# Substitutions in an antibody Fv against an N-acetyltransferase domain

The target is an N-acetyltransferase domain-containing protein from Pseudomonadota.

Target sequence: MSDVRLEPVPGSDPGLTLALSASGLPIEDLGEPGRSFFRAVSSDGGTIGYAGIETCGDAVLLRSMVILPEHRGKSFGRSLIKETLKAVKESSAVFLATTTAAPFFESLGFVAVERADAPSAVLATRQLSGICPASATIMKLSNPPT

Starting Fv: VH: DVQLQESGPSLVKPSQTLSLTCSVTGDPDSIGMLSWIRKFPGNRLEYMGYVWFDGTANYNPSLKSRISITRDTSKNQYYLDLNSVTTEDTATYYCANGNFEYWGQGTLVTVSA VL: DIVLTQSPATLSVTPGNSVSLSCRASQSIGKLLHWYQQKSHESPRLLIKYASKLESGIPSRFRGRGRGTRFRLSINSVETEDFGMYFCQQLNEFPYTFGGGTKLEIK

Predicted complex (target, then binder):
């Protein structure tokens, strides 16, 4: 079993910023309100990656999710998502945007949603209104297990 | 490629627990979510619930007091337990993967005295 | 729970003719609807995902369309292998409910 523990970090955390930049992920809005970021730590104490959540009215956007290169392919991706979802308030619908990982999220029960069908609060986020490419697939999970 | 197969008793008495196994062959890491669905006589389908890769589960509220869905990673098996069954639980039971592309063949369970 | 109402309950057709099956949702589900075929003694077979995306290996005579609360499955020039049950399923919110089905039978 891949044990992953999340530690809160500020949006200014150097490790978060470095990991996101190295993965080509946006860093422009990390300091803005309504966002929470986490460092993912293995049972051995090593950093395996980072994750973020952004409040969007009654919904939550999962964002800034990265597994460091040396830890990829070890099922840490599923553990990171599960642990991040524990920080999400009960009964919130969960959204994300991805260019390459739609099949991975479908295996977890996420479904692809057309932009016209996503909540306006989710579409108004900086991630979905400007930063993510128009080709990104928006995905939803309505009842995440707790 | 993934293959799913349901197994378990074909006959269960009222008030007992119905226990079924879904065995997964092929890529062991391909299942992120495993669902149970049943088909009643008369062709009505009911989504029962699912279990995630980590063992957490979500259940149809209509069944939540009676249902348990679990897994054993060492055996690549998933389990359905339905407590306190009645004749109305007579159905063909299926397991399916997270995107519903793969289904088991189904197993008929009759609840009868 | 989201209720899916399929109509008609039974549809009799002569092979070669075309048919259209209906699925209506009790609330908007966007395009989060899948269609399945189930023949006697078989498992459900996924035909169409997300209202209109044809699954690999499914004949092009099957076509899905719709959004919101109204969805249709069309079968152009029905073949004898197409007879059986057809179900819709919504994926918008848990539990991921199914419609009551439409039986497609030979006239």
């Amino acid at each position: 079993m891949s044990d992953v523990r999340l530690e809160p970090v500020p949006g200014s955390d150097p490790g978060l910023t470095l990991a996101l930049s190295a993965s080509g992920l946006p860093i422009e809005d990390l300091g803005e309100p309504g966002r929470s970021f986490f460092r993912a730590v293995s049972s051995d104490g090593g950093t395996i990656g980072y994750a973020g959540i952004e409040t969007c009215g009654d919904a939550v956007l999962l964002r800034s999710m990265v597994i460091l290169p040396e830890h990829r392919g070890k099922s840490f991706g599923r553990s990171l998502i599960k642990e991040t979802l524990k920080a999400v308030k009960e009964s919130s619908a969960v959204f994300l945007a991805t260019t390459t990982a739609a099949p991975f999220f479908e295996s977890l029960g996420f479904v692809a949603v057309e932009r016209a069908d996503a909540p306006s609060a989710v579409l108004a986020t900086r991630q979905l209104s400007g930063i993510c490419p128009a080709s990104a697939t928006i995905m939803k999970l309505s009842n995440p297990p707790t | 490629d993934v293959q799913l197969q349901e197994s378990g008793p074909s006959l269960v008495k009222p008030s007992q627990t119905l226990s079924l196994t879904c065995s997964v062959t092929g890529d062991p890491d391909s299942i992120g979510m495993l669902s149970w669905i049943r088909k009643f006589p008369g062709n009505r389908l009911e989504y029962m619930g699912y279990v995630w890769f980590d063992g957490t589960a979500n259940y149809n509220p209509s069944l939540k007091s009676r249902i348990s869905i679990t897994r054993d990673t060492s055996k690549n098996q998933y389990y359905l337990d339905l407590n306190s069954v009645t004749t109305e639980d007579t159905a063909t039971y299926y397991c399916a993967n997270g995107n519903f592309e793969y289904w088991g063949q189904g197993t008929l369970v009759t609840v009868s005295a | 729970d989201i209720v899916l109402t399929q109509s008609p309950a039974t549809l009799s057709v002569t092979p070669g003719n075309s048919v259209s099956l209906s699925c209506r949702a009790s609330q908007s589900i966007g395009k989060l609807l899948h269609w399945y075929q189930q023949k006697s003694h078989e498992s459900p077979r996924l035909l169409i995902k997300y209202a209109s995306k044809l699954e690999s290996g499914i004949p092009s005579r099957f076509r899905g369309r719709g959004r919101g609360t109204r969805f249709r499955l069309s079968i152009n020039s029905v073949e004898t292998e197409d007879f059986g049950m057809y179900f819709c399923q919504q994926l918008n919110e848990f539990p991921y409910t199914f419609g009551g089905g439409t039986k497609l039978e030979i006239k």

Residues are numbered sequentially along each chain, not by an antibody scheme. Binder residues carry the prefix VH or VL, and unprefixed residues belong to the target. Every structure here is a model, and every effect on binding comes from calculation rather than experiment.

The site includes a helical stretch bearing R78 and K82, a segment running from E106 through the V111–A112 strand to the acidic E114 and D117, and the C-terminal residues K140 to T146. VH faces the basic helix and L108, while VL covers the strand and the acidic residues. Both reach the tail. The starting Fv serves as the first lead.

## Mutant 1: VH G32N and VL L32Y

This mutant's predicted affinity sinks far below that of the current lead. In the lead, VH G32 lies at the edge of R78, S107 and L108, and VL L32 rests against V111 and V113. Both substitutions add bulk, so crowding is plausible, but the mutant cannot be placed reliably on the target and the cause remains open.

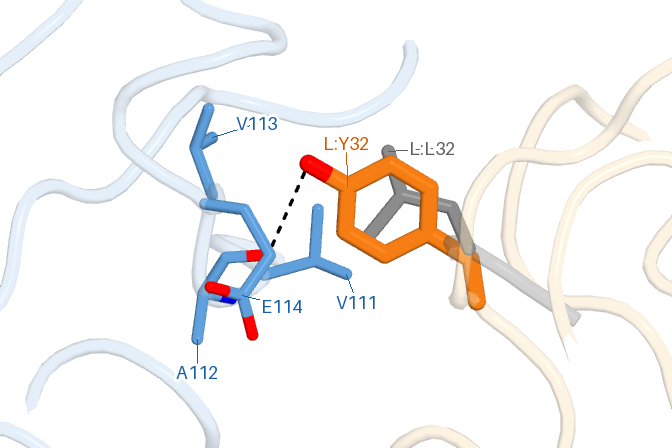
VL L32Y is shown with target V111 and V113, with the old side chain gray, the new one orange and target residues blue. The close-ups each come from a single predicted structure, whose polar contacts are dashed; the discussion ignores those that don't recur across predictions.

## Mutant 2: VL G30K and VL E93S

The computed effect of this pair is negligible. VL K30, in CDR-L1, lies against D117, which glycine only grazed, but also approaches the like-charged K140, so attraction and repulsion may cancel. VL S93 gives up a marginal contact with S142. The lead is unchanged.

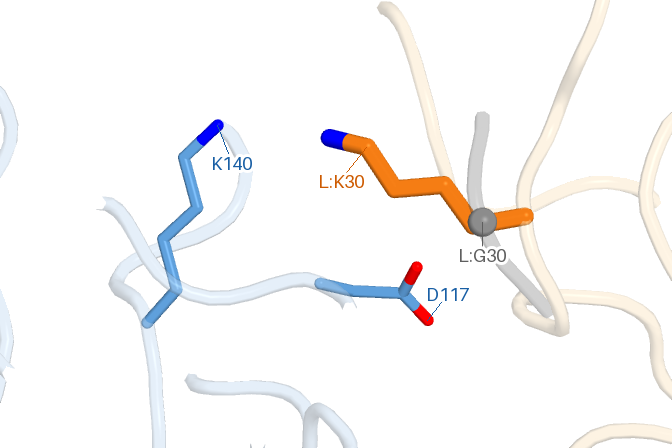
VL G30K is shown with target D117 and K140.

## Mutant 3: VL L32Y and VL Y50L

Within the binder, these changes greatly decrease predicted affinity, and neither is kept. The lead's VL Y50, in CDR-L2, covers V111 and A112 and hydrogen-bonds to E106 and the A112 backbone. Leucine cannot make those bonds. No dependable complex emerges, as with the earlier mutant containing VL L32Y, which casts suspicion on that substitution without isolating it.

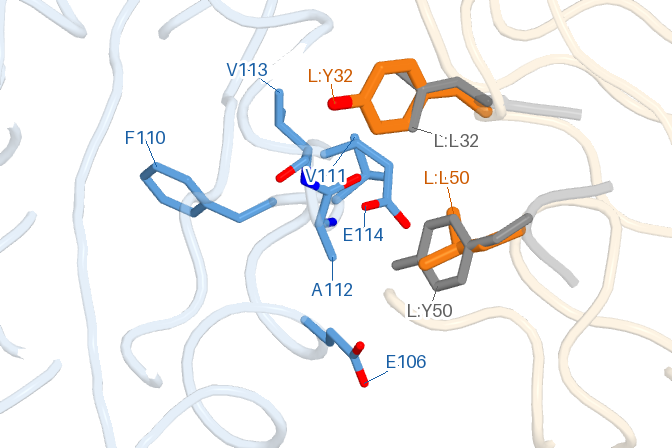
VL L32Y and VL Y50L are shown with target E106 and F110 through E114.

## Mutant 4: VL K31N and VL Y50I

Under these substitutions, modelled affinity goes down, so the lead stands. VL N31 still touches E114 and gains a hydrogen bond from its backbone to D117, but the salt bridge to E114 is gone. VL I50 only brushes the strand and loses both of the tyrosine's hydrogen bonds. Either loss could be responsible.

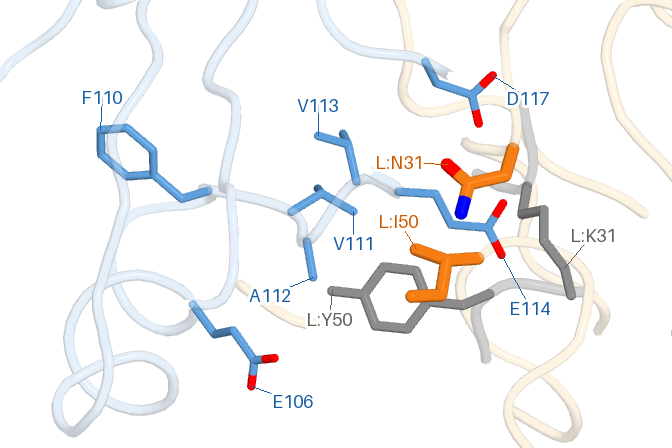
VL K31N and VL Y50I are shown with target E106, V111, A112, E114 and D117.

## Mutant 5: VH T56D and VL G30K

This pair is predicted to render the binder more potent. In CDR-H2, VH T56 scarcely reaches K82, whereas aspartate forms a salt bridge with it, joining VH D54 around that lysine. VL K30 again sits by D117 and K140, and VH Y50 loses contacts with the tail. Since VL G30K made little difference in mutant 2, the new salt bridge is the likelier cause, although it is not tested alone. This mutant becomes the current lead.

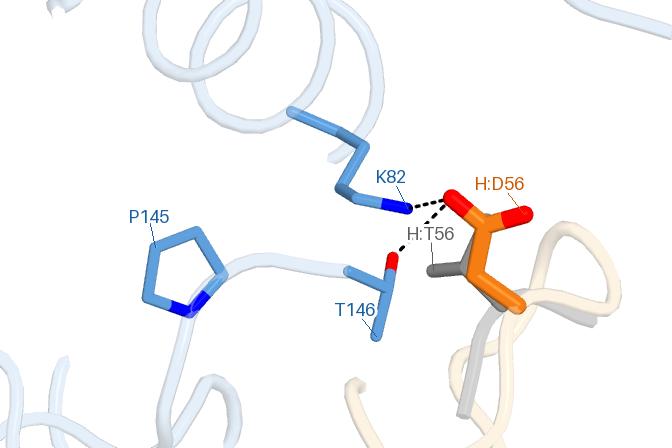
VH T56D is shown with target K82, P145 and T146.

## Mutant 6: VH G98A and VH N99A

The computed verdict on these CDR-H3 substitutions is favorable. VH A98 settles against S107, which glycine hardly touched, while VH A99 largely withdraws from E106. Elsewhere, VH D54 gains a salt bridge to K86 but also nears the acidic E83. The methyl group at VH position 98 may fill a small gap. Both alanines are carried forward.

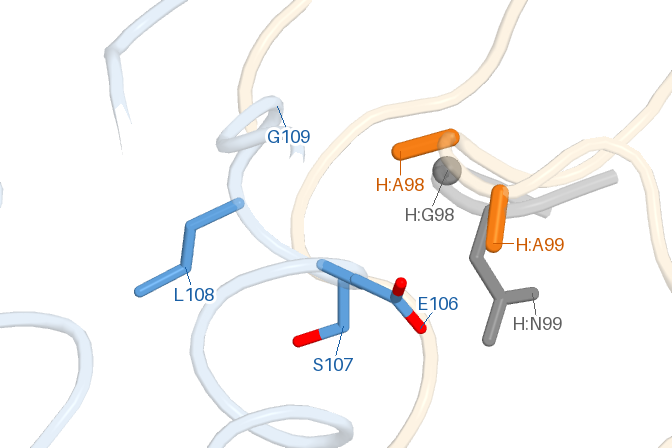
VH G98A and VH N99A are shown with target E106 through G109.

## Mutant 7: VH N58H and VL Y50F

This mutant's affinity is expected to fall below that of the current lead, which is retained. VH H58 adds packing against P144 and T146. VL F50 keeps contact with V111 but, lacking the hydroxyl, loses the hydrogen bonds to E106 and the A112 backbone. The result suggests that an aromatic ring alone is insufficient here, though the histidine may also contribute.

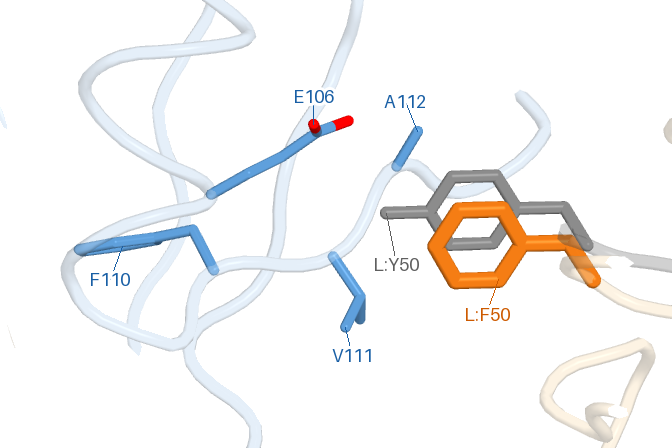
VL Y50F is shown with target E106, V111 and A112.

## Mutant 8: VH G32S and VH D56L

The calculation judges this pair detrimental, and it is set aside. VH L56 trades the K82 salt bridge for contact with P145 and T146. VH S32 hydrogen-bonds to R78 and touches L108, but CDR-H1 loses its backbone bonds from VH positions 32 and 33 to S107, and from VH I31 to R78. Glycine may permit a loop shape that serine disturbs, an effect inseparable here from the lost charge.

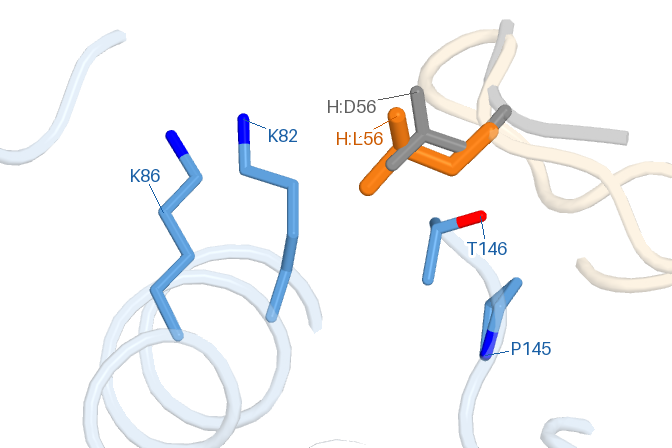
VH D56L is shown with target K82, K86, P145 and T146.

## Mutant 9: VL K31H and VL Y50I

These changes sharply decrease the binder's predicted affinity. VL H31 exchanges the E114 salt bridge for contact with V113 and a hydrogen bond to D117, and VL R67 also loses its bridge to E114. VL I50 lies against V111 and A112 without hydrogen bonding. Nonpolar contact apparently cannot replace so much polar pairing, and the lead stays.

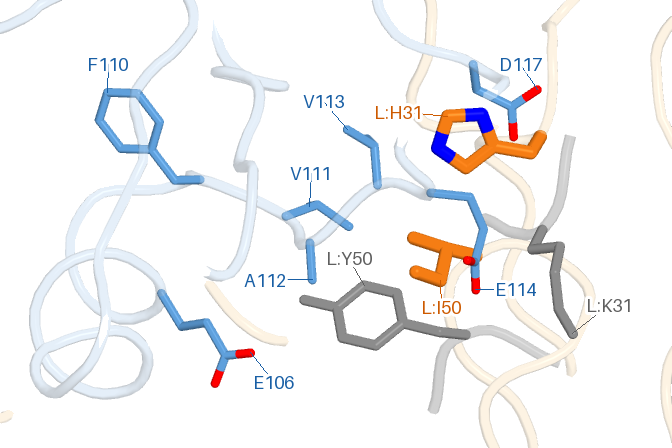
VL K31H and VL Y50I are shown with target E106, V111 through E114, and D117.

## Mutant 10: VH E101S and VL Y50F

With this pair, computed affinity goes down. VH S101 removes a negative charge near E106, which should in principle help. However, VL F50 again lacks the tyrosine's hydrogen bonds, and the salt bridges from VL K49 to E106 and VH D54 to K86 disappear. A second decline with VL Y50F, beside a different partner, points toward the hydroxyl. Neither substitution is kept.

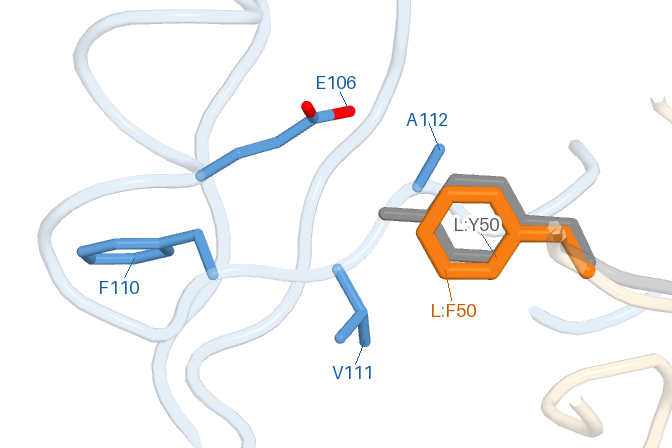
VL Y50F is shown with target E106 and F110 through A112.

## Mutant 11: VH D56K and VH A99H

These substitutions render the binder less potent in the model, leaving the lead unchanged. VH K56 cannot pair with K82 and instead lies against P145 and T146. VH H99 gains contact with E106 and V111 and a hydrogen bond to the F110 backbone. As with leucine at VH position 56, the new contacts seem not to repay the lost salt bridge, although the histidine may carry its own cost.

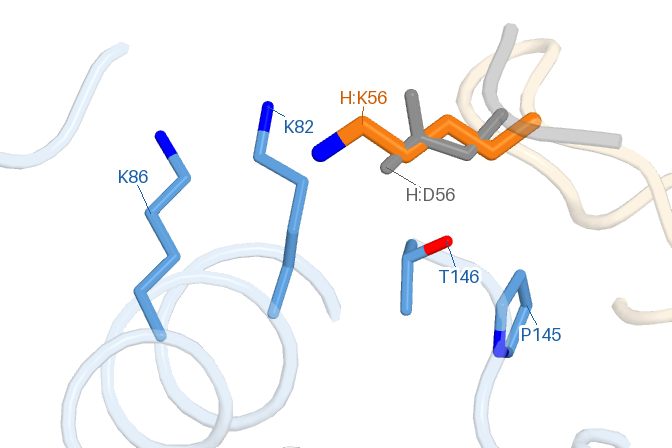
VH D56K is shown with target K82, K86, P145 and T146.

## Mutant 12: VH M33V and VL E55L

By calculation, this pair is beneficial. VH V33 preserves the backbone bond to S107 and the packing against L108, while giving up methionine's contact with N143. VL position 55 makes no lasting target contact before or after. Hydrogen bonds appear from the VH D29 backbone to R78 and from VH Y50 to the P144 backbone, but contacts at the substituted positions do not explain the gain. This mutant becomes the current lead.

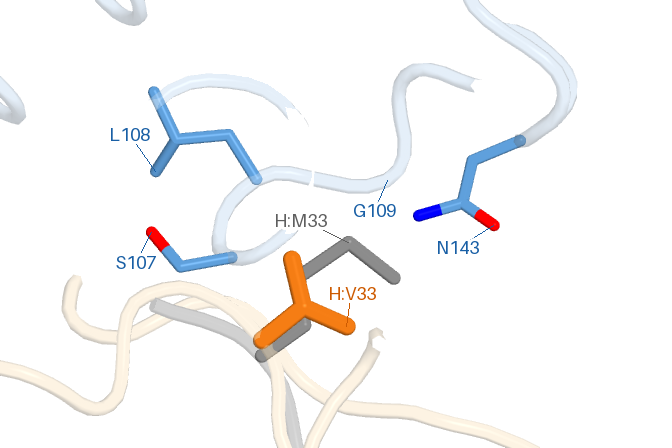
VH M33V is shown with target S107, L108, G109 and N143.

## Mutant 13: VH F53I and VL K49Q

Predicted affinity for this mutant drops below that of the current lead. The VH F53 ring spans R78, S79 and K82, whereas isoleucine reaches only R78, and VH D29 loses its salt bridge there. In the framework, neutral VL Q49 forfeits the salt bridge to E106. Either substitution could account for the decline, and both are discarded.

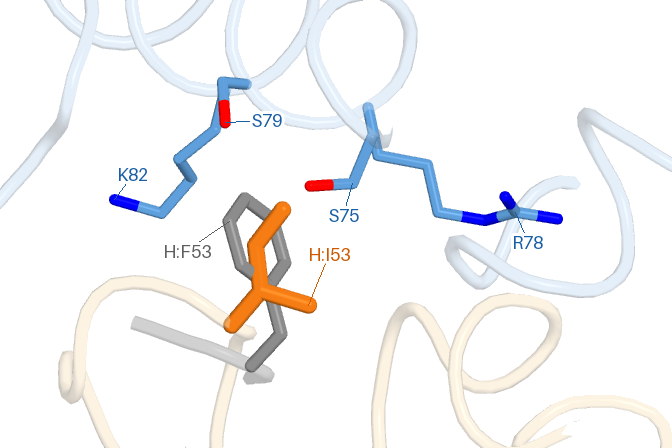
VH F53I is shown with target S75, R78, S79 and K82.

## Mutant 14: VH N58Q and VL K31R

Within the binder, these changes leave modelled affinity about the same. VL R31 keeps the E114 salt bridge, as expected when charge is conserved. The longer VH Q58 meets P144 and hydrogen-bonds to the P145 backbone, with no evident benefit. The lead is retained.

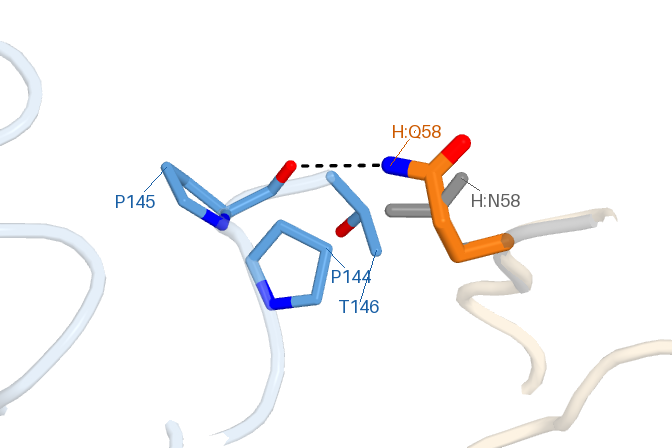
VH N58Q is shown with target P144, P145 and T146.

## Mutant 15: VL K31I and VL Y96Q

Under this pair, predicted affinity holds roughly steady, and the lead stands. In CDR-L3, VL Q96 preserves most of the tyrosine's hydrogen bonding to S142 and N143. VL I31 touches E114 without a salt bridge. Either that bridge is dispensable, or new bonds from VH Y47 and VH W52 to N143 compensate. This tolerance makes VL Y50I the stronger suspect in mutants 4 and 9.

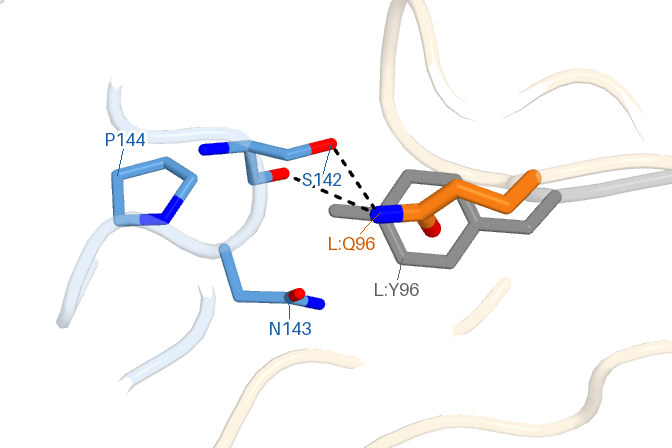
VL Y96Q is shown with target S142, N143 and P144.

## The resulting design

Mutant 12 is the best overall, with predicted binding far better than that of the starting Fv and a confidently modelled interface. It carries VH M33V, VH T56D, VH G98A, VH N99A, VL G30K and VL E55L.

Final sequence: VH: DVQLQESGPSLVKPSQTLSLTCSVTGDPDSIGVLSWIRKFPGNRLEYMGYVWFDGDANYNPSLKSRISITRDTSKNQYYLDLNSVTTEDTATYYCANAAFEYWGQGTLVTVSA VL: DIVLTQSPATLSVTPGNSVSLSCRASQSIKKLLHWYQQKSHESPRLLIKYASKLLSGIPSRFRGRGRGTRFRLSINSVETEDFGMYFCQQLNEFPYTFGGGTKLEIK

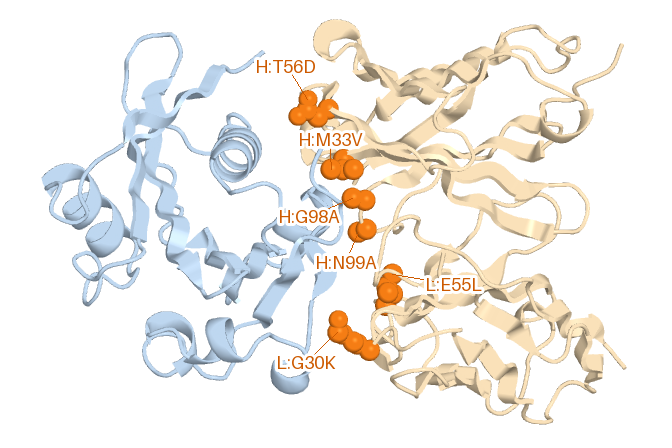
The whole final complex is shown with the target pale blue, the binder pale orange and the side chains that differ from the start as orange spheres.

## What this target wants from a binder

Because the substitutions come in pairs, preferences at single positions are inferences. Along the basic helix, the predictions favor acidic and aromatic side chains: VH D29 at R78, VH D54 and VH D56 at K82, and VH W52 and VH F53 against the helix surface. Near S107 they favor compact residues, with VH G32 and VH V33 making backbone hydrogen bonds and VH A98 packing alongside.

Across the strand, the most consistent preference is for tyrosine at VL position 50, whose ring covers V111 while its hydroxyl bonds to E106 and the A112 backbone. Basic VL K49 and VL R67 complement the surrounding acidic residues. VL position 31 appears more tolerant, and glutamine seems acceptable beside the tail at VH position 58 or VL position 96.

The predictions argue against replacing VL Y50, enlarging position 32 in either chain, placing a nonpolar or positive side chain at VH position 56, or giving up the VH F53 ring and the VL K49 charge together.